Q: The target is a flavin reductase family protein from an Acidobacteriota bacterium, with this sequence: MENQRTPPPASAMDPKLFRKAMGCFATGVTIVTTKSEGALYGMTVNSFTSVSLQPMLILVCLANDARTTPAVEARGSFVVNILEEQQVALSNRFAWSEDDRFVNLNYTLNEYDLPVLPGCVAHLVCRVHRVDPGSDHIIVVGEVVKAEFREAAPLLFFRGGYFSLGDNV

The starting minibinder is: MITLKELLEEFKKEYGEEYTEPLMKKVDEEIKKKGSDSFETRVEAIMQIAQEDQDLFLDFADFAKEKGFEVSSPFLGV

A: Every structure and change in binding discussed here is a computational prediction, not an observation.

Q: I can only afford mutants that improve binding. Does replacing binder Gln54 and Glu70 with Asp qualify?

A: No, predicted binding goes down. Asp54, in helix 4, gains a salt bridge with target Arg19 but leaves Lys20 and the Arg159 backbone. Glu70, in the tail loop, pairs with target Arg67 and Arg101, whereas the shorter Asp keeps only the Arg67 bridge. Either replacement could be responsible, and neither is kept.

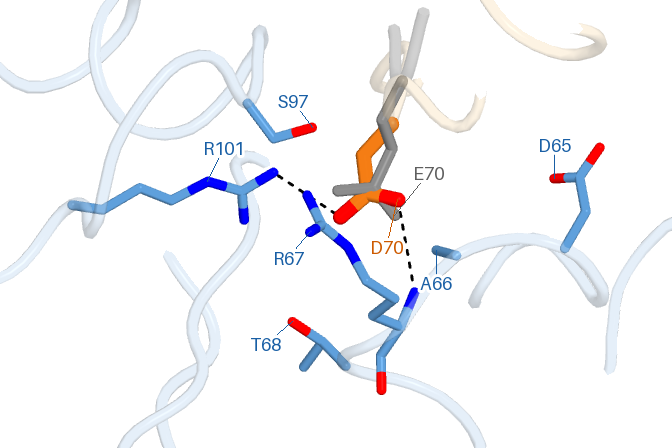
Glu70 to Asp near target Arg67 and Arg101, with the old side chain gray, the new one orange and target residues blue. Only one of the repeated predictions is pictured each time, with dashes for its possible hydrogen bonds; some don't hold up in repeat predictions, and the text doesn't count them.

Q: With Leu58 to Phe and Pro74 to Met, is the binder stronger or weaker?

A: Stronger, by prediction. Phe58, in helix 4, lies against target Lys16 and Arg19 as Leu did. In the tail, Met74 keeps proline's contacts with target Thr44, Asn46 and Phe157 and also reaches Val29 and Tyr162, suggesting that a long, flexible nonpolar chain fills this site better. The pair becomes the current lead.

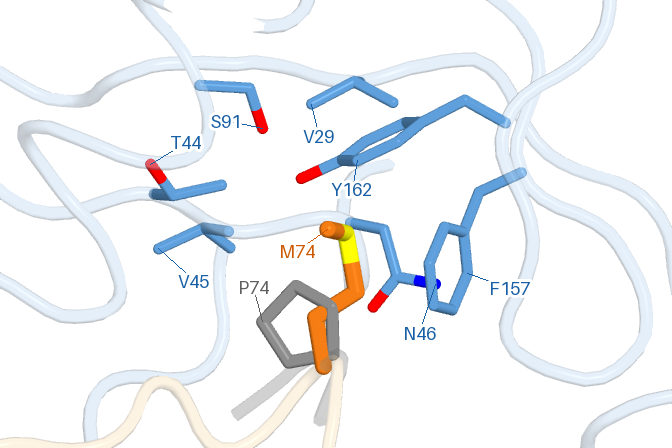
Pro74 to Met among target Val29, Thr44, Asn46, Phe157 and Tyr162.

Q: Suppose the current lead acquires Glu70 to Ser. Which way would binding move?

A: Probably nowhere; the prediction stays flat. Serine gives up both salt bridges but hydrogen bonds to target Arg101 and, through its backbone, to Ser97, which may compensate. Glu70 stays.

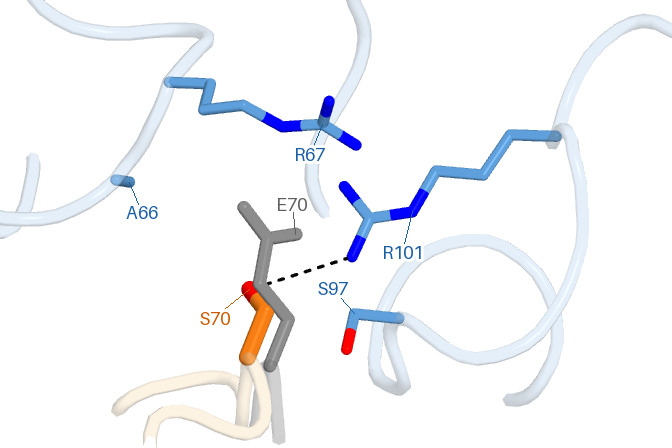
Glu70 to Ser beside target Arg67, Ser97 and Arg101.

Q: What happens to affinity with Leu76 to Tyr?

A: Predicted affinity holds steady. This tail position trades a backbone hydrogen bond to target Arg19 for packing against the same residue, apparently an even exchange. Leu76 remains.

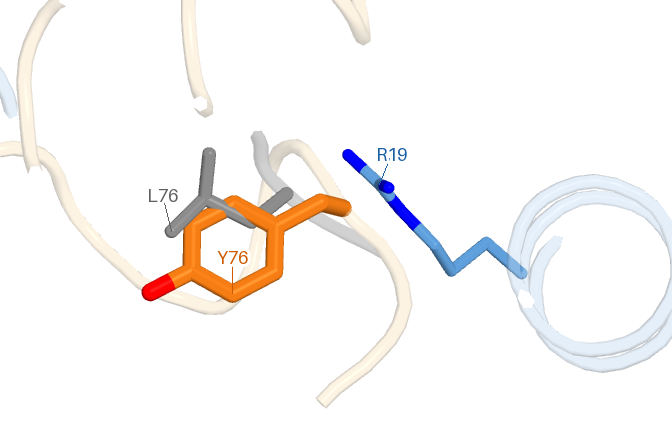
Leu76 to Tyr next to target Arg19.

Q: Does Asp59 to Glu earn a place in my budget?

A: It doesn't; computed binding is flat. Either acid forms a salt bridge from helix 4 to target Lys16, so the extra length seems to add nothing.

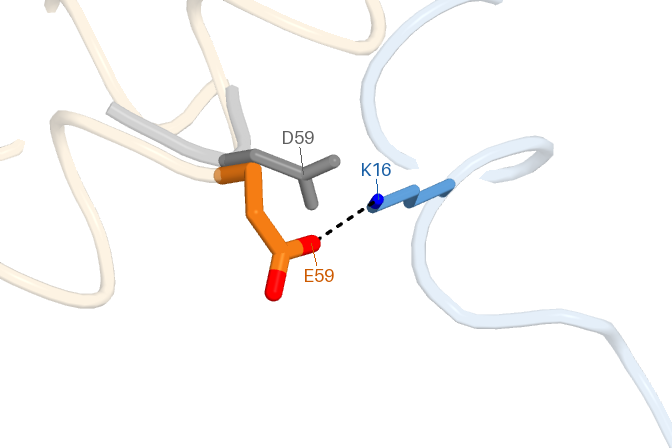
Asp59 to Glu facing target Lys16.

Q: Would you call a mutant with Asp55 to Tyr and Met74 to Gly stronger or weaker?

A: Neither; it is predicted to be comparable to the current lead. Tyr55, in helix 4, swaps a salt bridge with target Lys20 for packing on Lys16 and Lys20. Gly74 only grazes target Asn46 and Phe157. The tyrosine might offset that lost packing, but the effects cannot be separated. Neither is carried forward.

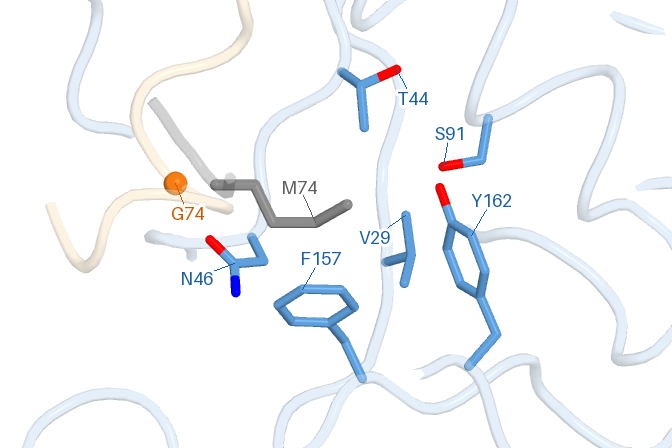
Met74 to Gly near target Val29, Asn46, Phe157 and Tyr162.

Q: Where would Glu70 to Phe together with Val71 to Thr take binding?

A: Downward, according to the model. Phe70 abandons both arginine salt bridges to rest on target Ala95 and Trp96. Thr71 leaves Trp96 and hydrogen bonds to target Ala95 and Arg101. The binder shifts, and its Phe57 also loses Trp96, so disturbed packing around that ring may be the cost.

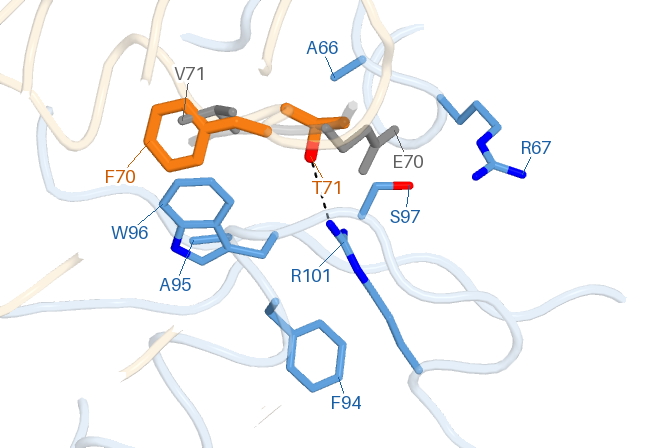
Glu70 to Phe and Val71 to Thr around target Arg67, Ala95, Trp96 and Arg101.

Q: How does affinity respond to Phe57 to Trp plus Glu70 to Gln?

A: It holds steady in the prediction. The larger ring in helix 4 still lies on target Trp96, while neutral Gln70 loses the salt bridges and rests against target Ser97. As with serine, the charge at 70 looks dispensable. The current lead is unchanged.

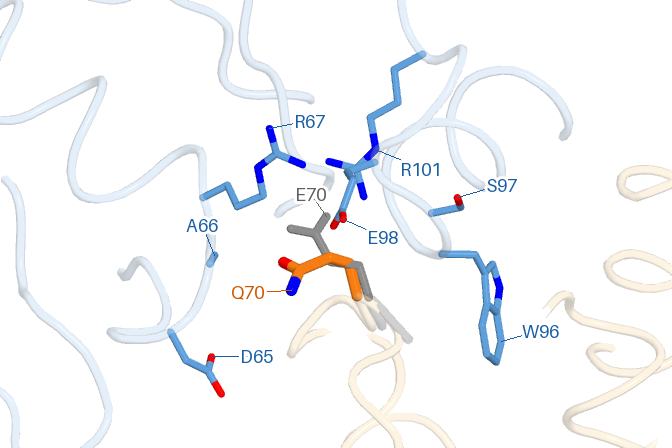
Glu70 to Gln near target Arg67, Ser97 and Arg101.

Q: Is Gln54 to Glu with Met74 to Lys worth paying for?

A: No, modelled binding drops. Position 54 touches target Lys20 either way. Lys74 hydrogen bonds to target Ser91 and Tyr162 but loses the packing on Val29 and Tyr162. A charge in this partly nonpolar site is a plausible cause, though it is not tested alone.

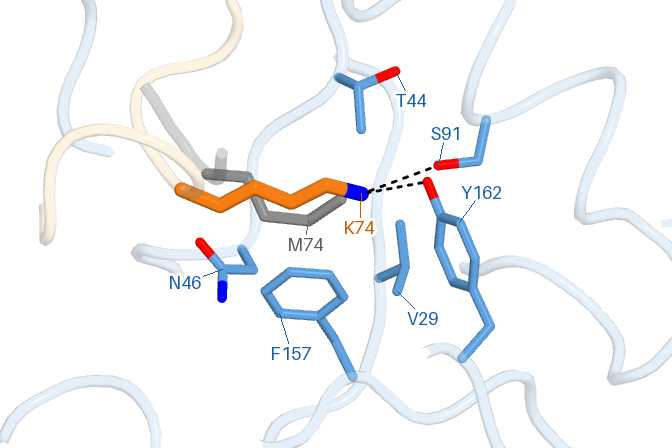
Met74 to Lys among target Val29, Ser91, Phe157 and Tyr162.

Q: Is the binder stronger or weaker with just Met74 to Pro?

A: Weaker, the model says. Proline touches target Asn46 and Phe157 but loses Val29, Thr44 and Tyr162, and binder Ser73 loses its hydrogen bond to target His137. Since Phe58 stays, this shows that methionine itself contributes. Given the flat glycine mutant, proline's rigidity may matter as well as its short reach.

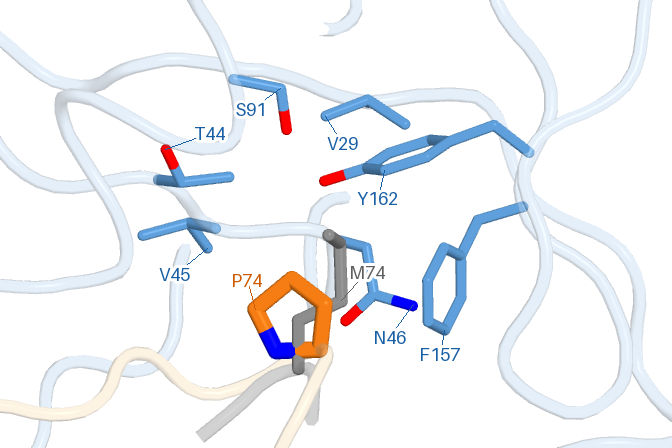
Met74 to Pro beside target Val29, Thr44, Asn46, Phe157 and Tyr162.

Q: If the current lead took on Phe58 to Tyr and Met74 to Phe, which way would binding go?

A: Most likely downward, as computed. Both new rings touch the same target residues as their predecessors, though binder Phe75 loses target Tyr162. The contacts do not really explain the decline, and both replacements are dropped.

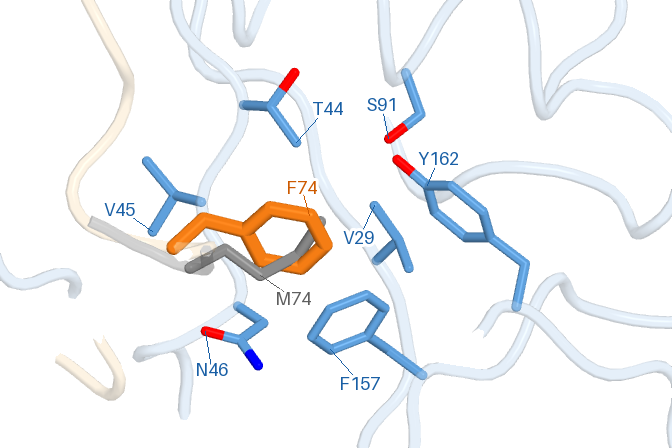
Met74 to Phe among target Val29, Thr44, Asn46, Phe157 and Tyr162.

Q: What do Phe60 to Asp and Val71 to Trp do to affinity?

A: Predicted affinity falls sharply, and the binder can no longer be placed reliably on the target. Phe60, in helix 4, and Val71 both cover target Trp96 in the current lead. Adding charge at one and bulk at the other could wreck that nonpolar fit, but there are no trustworthy new contacts to check.

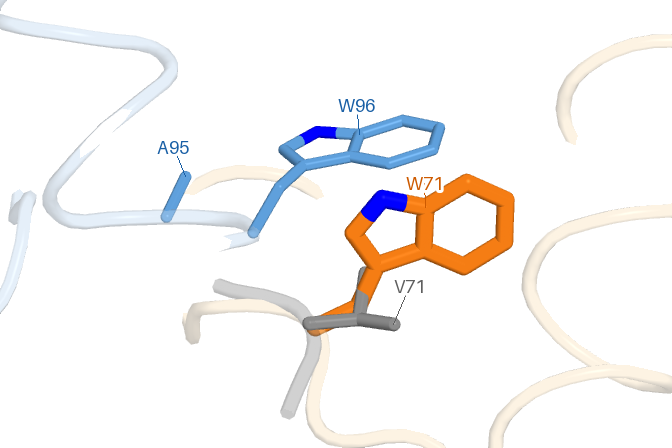
Val71 to Trp with target Ala95 and Trp96.

Q: Does Gln54 to Glu with Ser73 to Asp make the budget?

A: It does; predicted binding goes up, and this becomes the current lead. Glu54 still lies against target Lys20, where negative charge should be welcome. Asp73, in the tail, keeps serine's hydrogen bond to target His137 and adds packing against it. Binder Phe58 also gains target Lys20. Neither replacement can take sole credit.

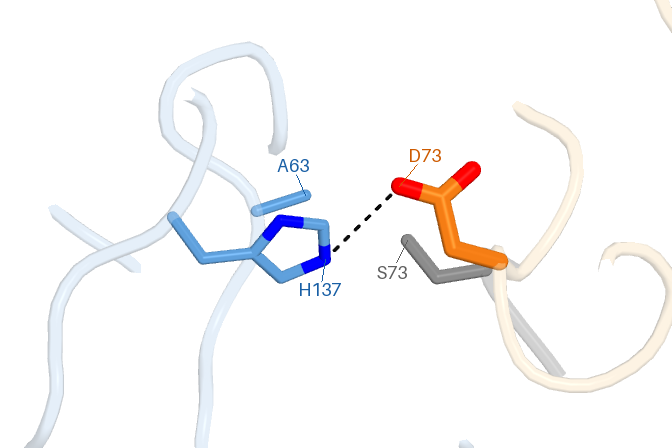
Ser73 to Asp near target Ala63 and His137.

Q: On this background, does Leu76 to Tyr give a stronger or weaker binder?

A: Neither; the prediction is comparable. Leucine now rests on target Arg19, while tyrosine only brushes Phe18 and Arg19. The ring seems to find nothing extra to hold, so Leu76 stays.

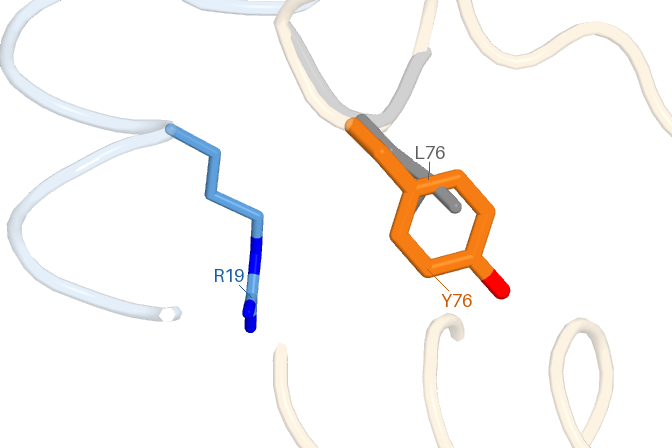
Leu76 to Tyr beside target Arg19.

Q: Imagine adding Phe39 to Lys. Where does binding head?

A: Upward, in the prediction. Phe39, in helix 3, lies against target Trp96, Ser97 and Glu98. Lysine keeps the Glu98 contact, hydrogen bonds to the Trp96 backbone and forms a salt bridge with target Asp100. This acidic loop appears to suit a positive charge better than a ring. Binder Gln51 also gains hydrogen bonds to the backbone of target Arg159 and Gly160. Lys39 joins the current lead.

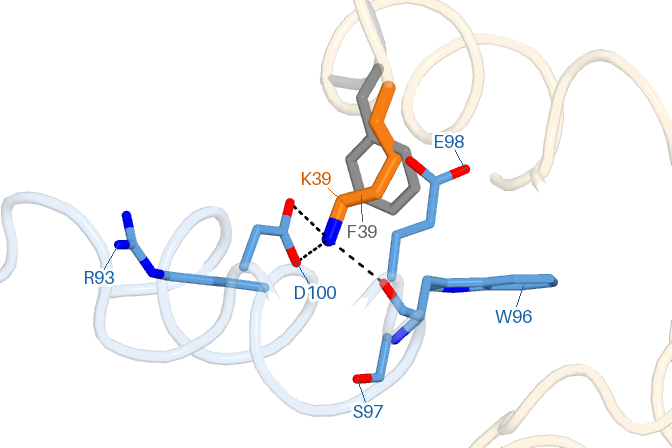
Phe39 to Lys facing target Trp96, Glu98 and Asp100.

Q: What becomes of affinity with Tyr15 to Gly and Phe60 to Tyr?

A: Computed affinity falls steeply. Position 15, in helix 1, has no consistent target contact before or after, and Tyr60 still touches target Trp96, so contacts explain little. Glycine may destabilize the binder's fold, or the added hydroxyl may sit poorly in nonpolar surroundings. Neither is kept.

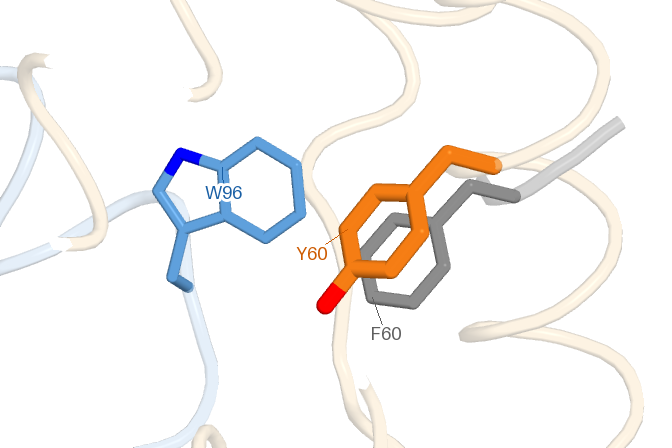
Phe60 to Tyr against target Trp96.

Q: Which design comes out best overall?

A: The one carrying Phe39 to Lys, Gln54 to Glu, Leu58 to Phe, Ser73 to Asp and Pro74 to Met. It is predicted to bind far better than the start, with a confidently modelled interface: MITLKELLEEFKKEYGEEYTEPLMKKVDEEIKKKGSDSKETRVEAIMQIAQEDEDLFFDFADFAKEKGFEVSDMFLGV

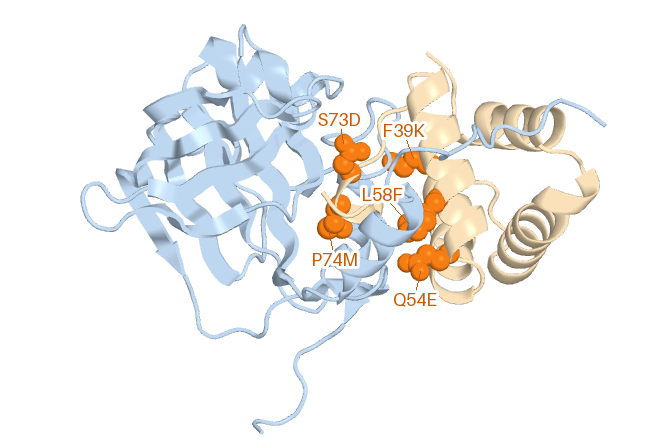
The whole final complex, with the target pale blue, the binder pale orange and side chains that differ from the start as orange spheres.

Q: So what does this target want from a binder?

A: The predictions favor a nonpolar cradle for target Trp96, built from binder Val43, Ile46, Met47, Phe57, Phe60, Phe69, Val71 and Phe75. They favor methionine at 74, reaching target Val29, Phe157 and Tyr162, and lysine at 39, beside target Glu98 and Asp100.

Along helix 4, they favor Phe58 and acids at 54, 55, 59 and 62, facing target Lys16, Arg19 and Lys20, although the bridge from 55 looks replaceable. Asp73 against target His137 is supported only in combination with Glu54. Position 70 tolerates Ser or Gln, and 76 accepts Leu or Tyr.

The predictions argue against proline at 74. On evidence from paired replacements only, they also discourage Lys or Phe at 74, Asp or Phe at 70, glycine at 15, and polar or bulkier side chains at 60 and 71, where the binder closes around target Trp96.